Student: How does a binder grip a site where greasy side chains and exposed backbone lie among charged groups that are comfortable in water? The target is a SnoaL-like protein from Actinomycetospora.

Its sequence is: MRTPTETMTAYFEGWQRHDAESLRDVLADDVVFDGPMGHVEGVDDNVKSLHGLLSIVTDVTIRQVFADGPDVCTIYDLHTTETDAPMLTVNWAHVVEGRARTIRAIFDPRPLVG

The starting nanobody is: QVQLQESGGGLVQPGGSLRLSCAASGFTFRNYGMSWVRQAPGEGREWVSGIQGDTDITDYADSVKGRFTIARDNVKNTLYLLMDSLKSDDTAVYYCAKEGPFIFSRRLGNIQSWGQGTQVTVSS

This is the structural model for those sequences.
Amino acid sequence: MRTPTETMTAYFEGWQRHDAESLRDVLADDVVFDGPMGHVEGVDDNVKSLHGLLSIVTDVTIRQVFADGPDVCTIYDLHTTETDAPMLTVNWAHVVEGRARTIRAIFDPRPLVG
Amino acid sequence: QVQLQESGGGLVQPGGSLRLSCAASGFTFRNYGMSWVRQAPGEGREWVSGIQGDTDITDYADSVKGRFTIARDNVKNTLYLLMDSLKSDDTAVYYCAKEGPFIFSRRLGNIQSWGQGTQVTVSS
Repeated sequence: MRTPTETMTAYFEGWQRHDAESLRDVLADDVVFDGPMGHVEGVDDNVKSLHGLLSIVTDVTIRQVFADGPDVCTIYDLHTTETDAPMLTVNWAHVVEGRARTIRAIFDPRPLVG
Repeated sequence: QVQLQESGGGLVQPGGSLRLSCAASGFTFRNYGMSWVRQAPGEGREWVSGIQGDTDITDYADSVKGRFTIARDNVKNTLYLLMDSLKSDDTAVYYCAKEGPFIFSRRLGNIQSWGQGTQVTVSS
């Protein structure tokens, strides 16, 4: 069984490979995502959303990871084709049985909207 | 301003076909998931189909799977719904809907903007 930190390491490795389908193995079937741009329930819809987002991602640079039991908070720079500057982003995940059950993203969405 | 304008609705016999169009402006169309949502008389709104931005990722409600095809043209900023094998249960106002950027969901609560709707009536 993956630890919470190992789970989120695998999650961001999938981002770095641009491999949204592989993320099905790191997301719970009933995963819930919340962020500034929307709320997405279930692994199918989350993977479909990630296909779109990863198509514009050019790099992910991890700055820090904090973990407390099942909770993992990853702070990273997100580089995209749609933004001139990297976007400082926080991913707060709650991991259950080696899969992310909830994910909350925290960032300023203004560079991506409009 | 965001504008979504549907067209292509009308009266059709059961088994017939229609193609709905939605002209979009006022936002970077290719970055947004788009959906068709319908509302039959006296009913709540029902998500019909969705398509992710600059990808081929689509999905359909079980009630329309195999009969409807969603498509988009990111050069013309137009969303389409090709409706085949229409049934009386498909009678509804069909709305074009814009989700948040890079969001794909079956959730009406994620929809940021709606068109005015186009009526589809399937009757013998």

Tutor: It has to cover nonpolar surface while compensating the polar groups it takes out of water. Every structure and outcome here is computed, not measured. Numbering runs sequentially along each chain, with no antibody scheme, and the parent is the best design so far.

Student: What happens on swapping the binder's phenylalanine 104 to tryptophan?

Tutor: The variant scores below the parent. In the CDR3 loop, Phe104 rests against target Lys48 and Ser49, and its backbone hydrogen-bonds to Ser49. With tryptophan, no reliable binding arrangement emerges, so a poor fit of the larger ring is only an inference. Phe104 stays.

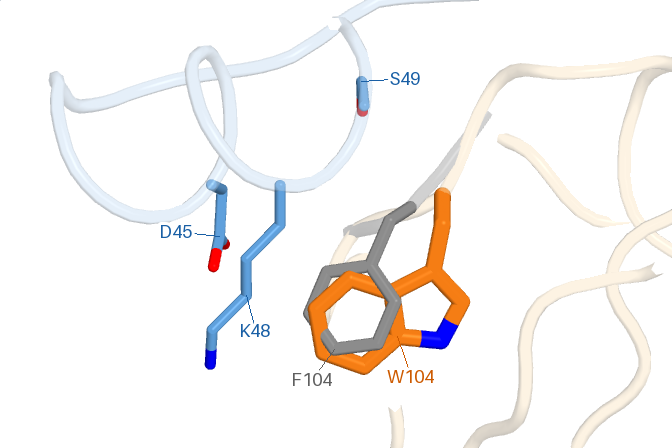
Phenylalanine 104 to tryptophan near target Asp45, Lys48 and Ser49, with the old side chain gray, the new orange and target residues blue. Dashes in these pictures mark polar contacts in a single prediction; a bond that most other predictions lack is treated as absent in the text.

Student: And asparagine 31 to phenylalanine, glutamine 52 to leucine and arginine 107 to asparagine?

Tutor: Together they make a better predicted binder, which becomes the parent. In CDR1, Phe31 lies against target Glu82 without asparagine's hydrogen bond. In CDR2, Leu52 gives up hydrogen bonds to the backbone of target Lys48 and Ser49. In CDR3, Asn107 loses arginine's salt bridge to target Glu41, while neighboring Arg106 gains one to target Asp45. That may offset the losses, but no single swap can take the credit.

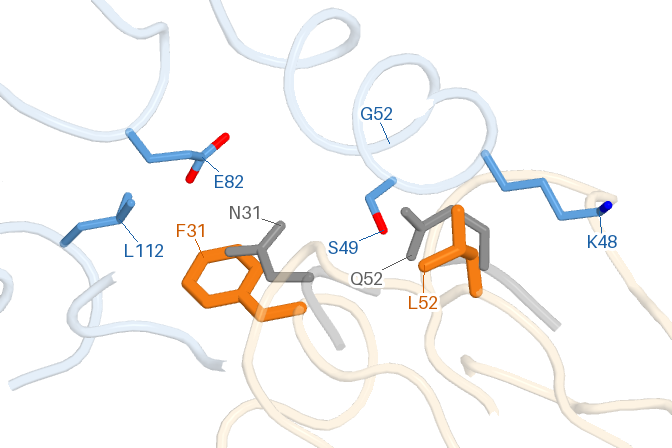
Glutamine 52 to leucine and asparagine 31 to phenylalanine, with target Lys48, Ser49, Gly52, Glu82 and Leu112.

Student: What about threonine 55 to glycine?

Tutor: It scores far above the parent and is carried forward. Thr55 in CDR2 only grazes target Gly52, and glycine makes no lasting contact, so the contacts don't explain the gain. Glycine permits backbone angles that branched threonine resists, which might let the loop relax.

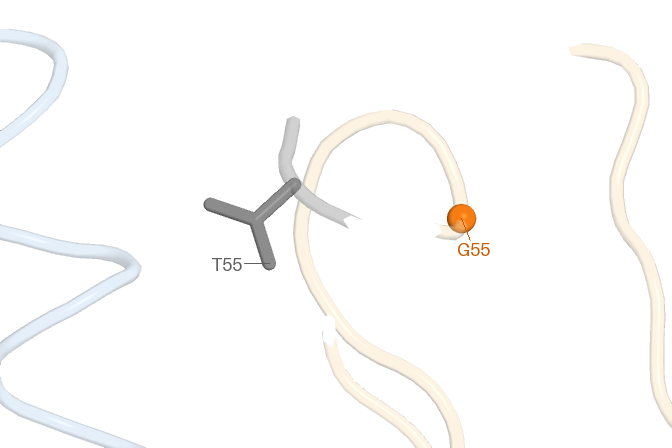
Threonine 55 to glycine, with the old binder laid onto the new pose.

Student: Glycine 100 to leucine?

Tutor: That is a far poorer predicted binder. Gly100 in CDR3 just brushes target Met37, and the leucine variant cannot be placed with confidence. The loop may need glycine's small size or flexibility here.

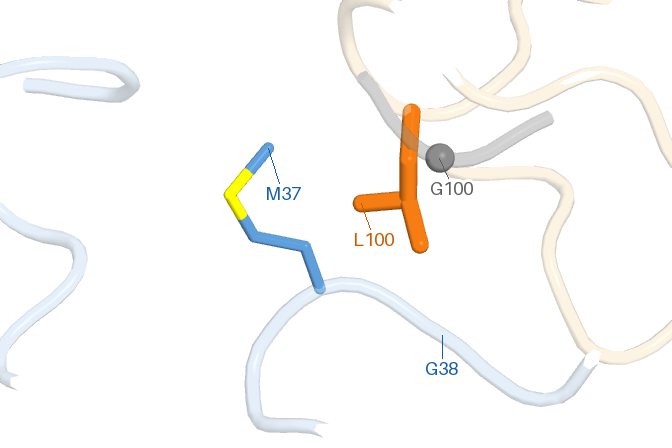
Glycine 100 to leucine beside target Met37 and Gly38.

Student: How does glutamate 99 to leucine fare?

Tutor: It scores above the parent and replaces it. Neither side chain at this CDR3 position holds a contact with the target, but binder Asn107 now nestles against target Glu41, and binder Asn110 hydrogen-bonds to that same glutamate. The benefit looks indirect, perhaps through the way the loop sits.

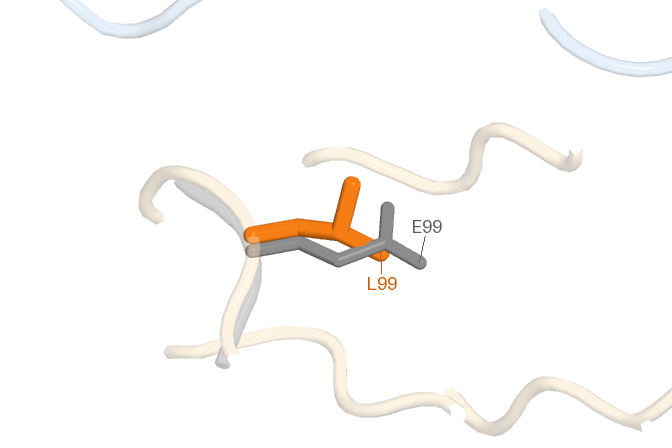
Glutamate 99 to leucine, with no target residue close enough to draw.

Student: Phenylalanine 31 to lysine, with leucine 52 to glutamine?

Tutor: The pair scores about level with the parent, which stays. Phe31 leans on target Glu82 and Leu112, whereas Lys31 forms a salt bridge with the first and hydrogen-bonds to the second's backbone. Gln52 recovers its bonds to the backbone of target Lys48 and Ser49. However, binder Asn107 and Asn110 lose their recently gained contacts with target Glu41, so gains and losses may cancel.

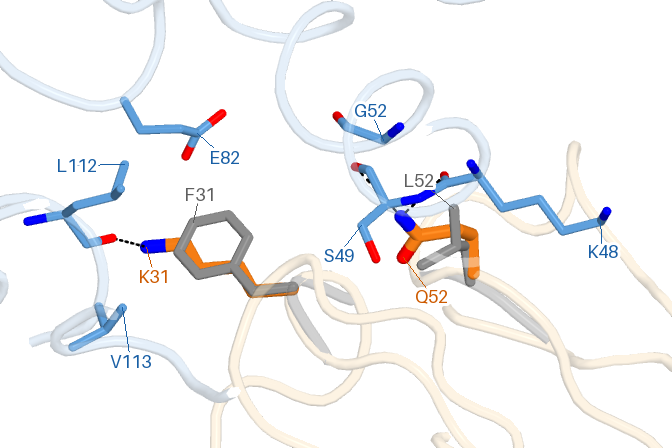
Phenylalanine 31 to lysine and leucine 52 to glutamine, with target Lys48, Ser49, Glu82 and Leu112.

Student: What of glycine 100 to glutamate plus phenylalanine 102 to tyrosine?

Tutor: This variant falls far below the parent. Phe102 in CDR3 sits among target Met37, Leu53, Ile56 and Leu112, and Tyr102 keeps only Ile56. Binder Glu100 presses on Met37 while binder Ile103 loses it, and CDR1 loses its hold on target Glu82. A charge and a hydroxyl probably suit this oily patch badly, though their effects can't be separated.

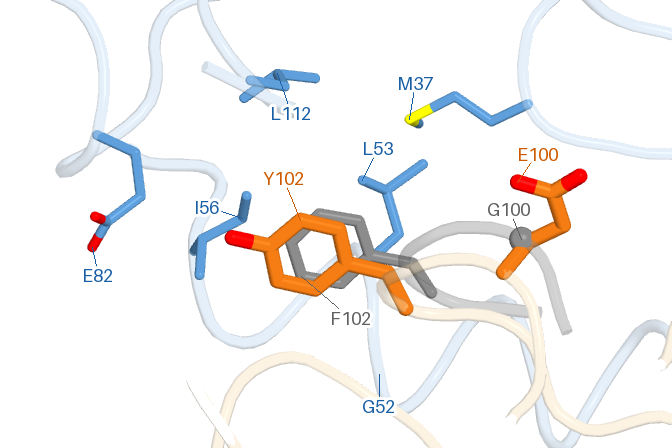
Phenylalanine 102 to tyrosine and glycine 100 to glutamate, with target Met37, Leu53, Ile56 and Leu112.

Student: Asparagine 107 to tyrosine?

Tutor: A far poorer predicted binder results. The parent's Asn107 both touches and hydrogen-bonds to target Glu41. Tyrosine lies against target His39 instead, and binder Asn110 also loses its bond to Glu41. A compact amide seems to serve this polar strand better than a bulky ring.

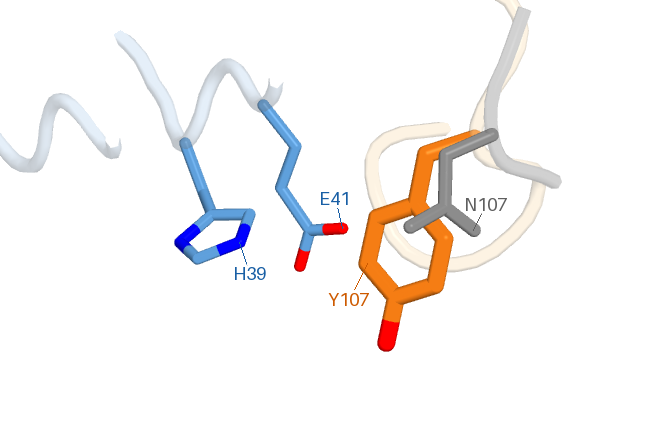
Asparagine 107 to tyrosine near target His39 and Glu41.

Student: What does phenylalanine 104 to tryptophan do in the present parent?

Tutor: It scores below this parent too. Trp104 keeps phenylalanine's contacts with target Asp45, Lys48 and Ser49, and even adds a hydrogen bond to Asp45. Elsewhere, though, binder Asp59 stops packing against Lys48, and binder Asn107 and Asn110 lose contacts with target Glu41. The larger ring may win locally by displacing its neighbors.

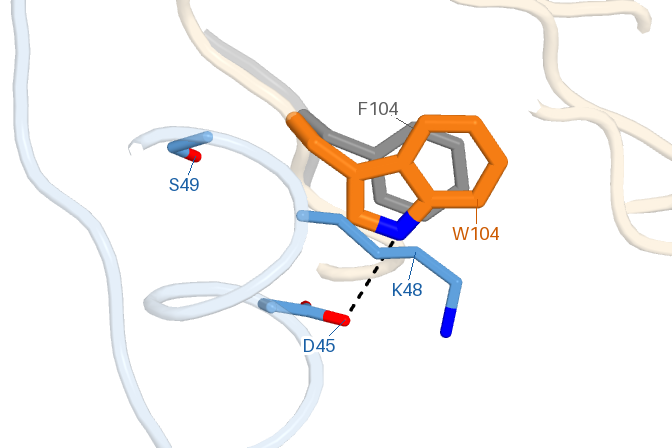
Phenylalanine 104 to tryptophan beside target Asp45, Lys48 and Ser49.

Student: And phenylalanine 104 to tyrosine?

Tutor: That is also a poorer predicted binder. Tyrosine retains the local contacts, but binder Arg106 loses its salt bridge to target Asp45, binder Asp59 comes near that same negative charge, and binder Asn107 no longer presses on target Glu41. Even an added hydroxyl appears to unsettle the surroundings.

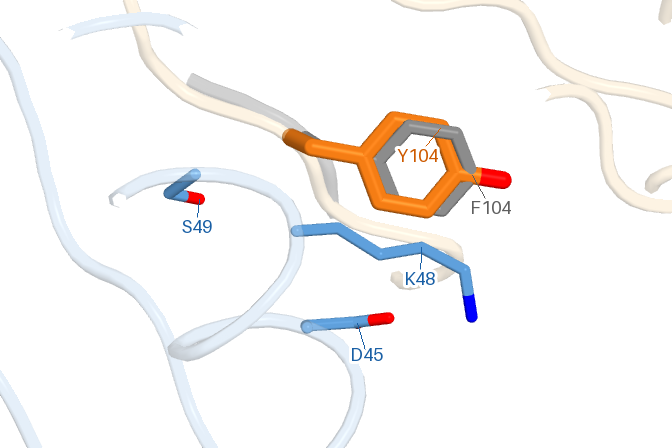
Phenylalanine 104 to tyrosine beside target Asp45, Lys48 and Ser49.

Student: Glycine 100 to asparagine, together with phenylalanine 104 to glycine?

Tutor: The variant scores far below the parent, and it docks differently. Asn100 now bonds to the backbone of target Ser49, while position 104 leaves target Asp45 and Lys48 and merely skims Met37 and Leu112. Losing the ring may remove an anchor, but replacing Gly100 could also be responsible.

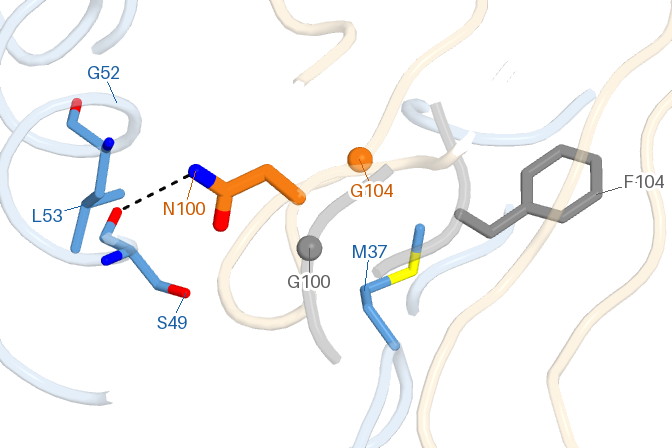
Phenylalanine 104 to glycine and glycine 100 to asparagine near target Met37 and Ser49, with the old binder laid onto the new pose.

Student: How about leucine 52 to threonine, aspartate 54 to tyrosine and serine 105 to proline?

Tutor: They give a far poorer predicted binder, with no trustworthy pose. The original residues make only glancing contacts: Leu52 around target Ser49, Asp54 with target Ser55, and Ser105 with target His39, Glu41 and Asp45. Those explain little. Proline might distort CDR3 by restricting its backbone, but its effect isn't isolated.

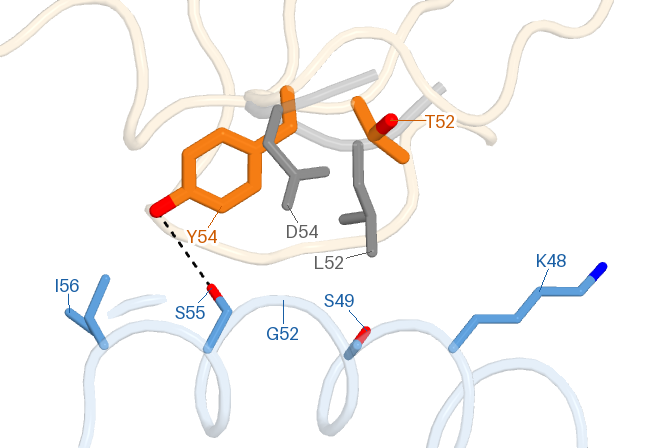
Aspartate 54 to tyrosine and leucine 52 to threonine, with target Lys48, Ser49, Gly52, Ser55 and Ile56.

Student: Phenylalanine 31 to histidine?

Tutor: It comes in below the parent. His31 stays against target Glu82 and adds hydrogen bonds to it and to the backbone of target Leu112. Yet the packing that binder Phe31 and Phe102 provide against Leu112 is lost. The new bonds, which compete with water, may not repay that loss.

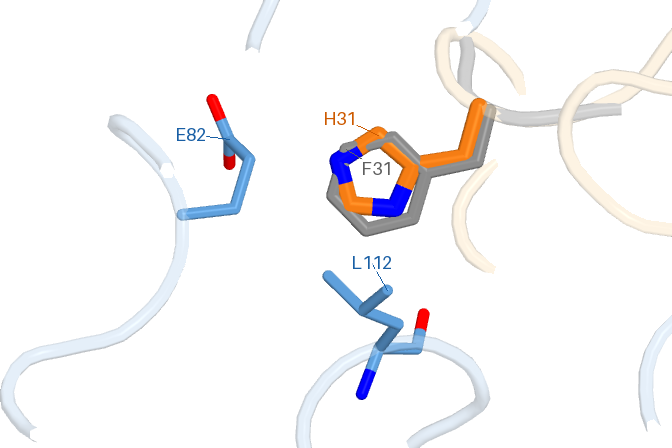
Phenylalanine 31 to histidine near target Glu82 and Leu112.

Student: Tyrosine 32 to histidine, with arginine 106 to histidine?

Tutor: This is a better predicted binder, and both swaps are kept. In CDR1, Tyr32 grazes target Val113, while His32 has no stable contact. Arg106 forms salt bridges with target Asp44 and Asp45 but sits near the target's positive Lys48. His106 hydrogen-bonds to Asp45 through side chain and backbone without that repulsion. The relief might help, though either swap could supply the gain.

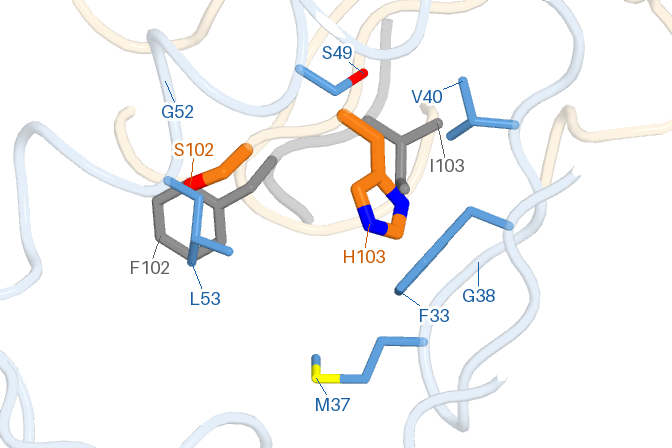
Phenylalanine 102 to serine and isoleucine 103 to histidine belong to a separate variant.

Student: I'd like to take that separate variant on its own, against the parent that still has Tyr32 and Arg106. What do phenylalanine 102 to serine, isoleucine 103 to histidine and asparagine 110 to threonine do?

Tutor: They score far below that parent, and no dependable pose emerges. Phe102 covers the target's oily patch, Ile103 lies on target Met37, Gly38 and Val40, and Asn110 hydrogen-bonds to target His39 and Glu41. Replacing all three probably strips away the center of the interface. That variant comes before the histidine pair, which is the one carried forward.

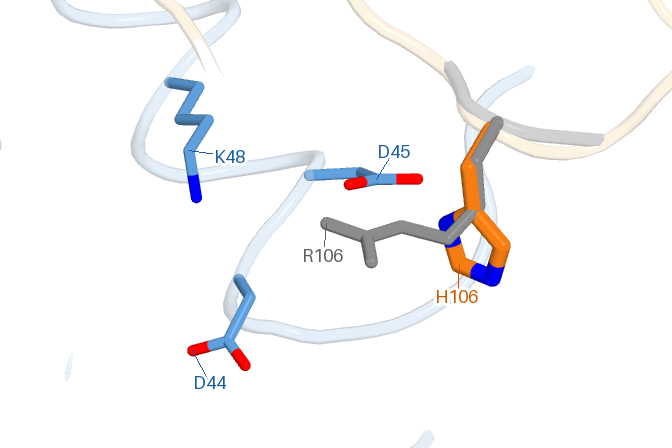
Arginine 106 to histidine near target Asp44, Asp45 and Lys48.

Student: What about histidine 106 to lysine?

Tutor: It scores about the same, so His106 stays. Lys106 keeps the backbone hydrogen bond to target Asp45 and forms a salt bridge with it, but approaches target Lys48. Attraction and repulsion may balance, so a positive charge here is not evidently harmful in itself.

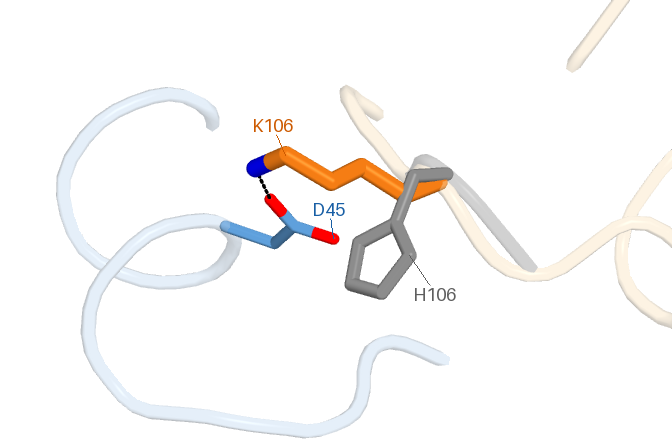
Histidine 106 to lysine beside target Asp45.

Student: Phenylalanine 102 to aspartate?

Tutor: The variant is a far poorer predicted binder, and its placement is uncertain. The ring that covers target Met37, Leu53, Ile56 and Leu112 gives way to a short, charged group that is costly to bury. This lone swap supports reading Phe102 as a hydrophobic anchor.

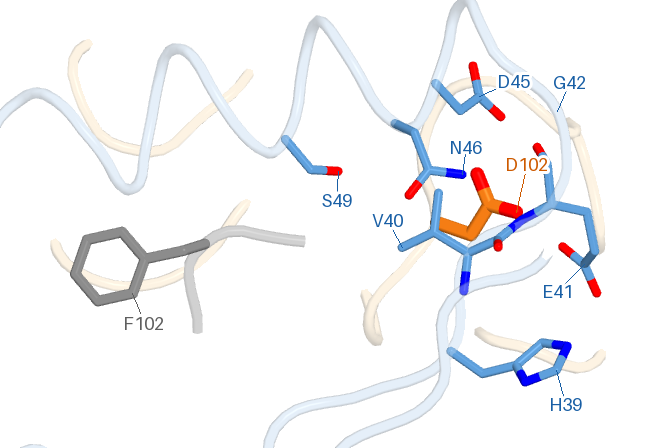
Phenylalanine 102 to aspartate, laid onto the earlier design's pose, with target His39, Val40, Glu41, Asp45 and Ser49.

Student: Which design comes out best?

Tutor: The one carrying Phe31, His32, Leu52, Gly55, Leu99, His106 and Asn107, which scores far above the start.

Its sequence is: QVQLQESGGGLVQPGGSLRLSCAASGFTFRFHGMSWVRQAPGEGREWVSGILGDGDITDYADSVKGRFTIARDNVKNTLYLLMDSLKSDDTAVYYCAKLGPFIFSHNLGNIQSWGQGTQVTVSS

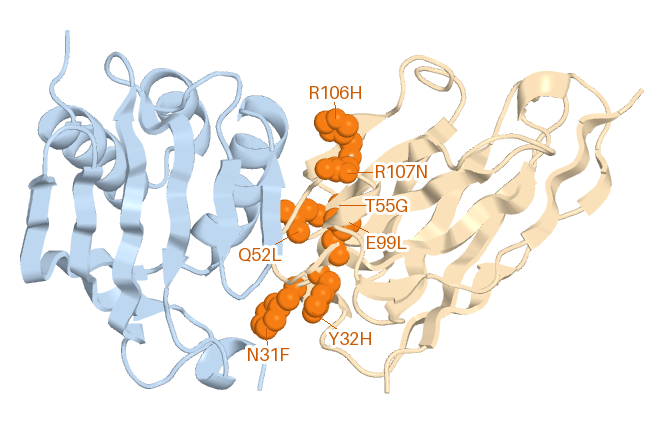
The final complex, with the target pale blue, the binder pale orange and side chains that differ from the start as orange spheres.

Student: So what does this target want from a binder?

Tutor: The predictions favor a nonpolar CDR3 center, with Pro101, Phe102 and Ile103 covering the patch around target Met37. At binder position 104, against target Asp45 and Lys48, they prefer phenylalanine to tyrosine or tryptophan.

Around that center they favor polar partners: Asn107 and Asn110 for target Glu41, and histidine or lysine at 106 for target Asp45. Binder Arg30 and Asp59 supply salt bridges to target Glu82 and Lys48, though neither is varied. Gly55 and Leu99 help without steady contact, perhaps by shaping the loops.

They disfavor replacing Gly100, putting polar groups at 102, or placing tyrosine at 107. An extra hydrogen bond seems to offer little when it costs contacts elsewhere.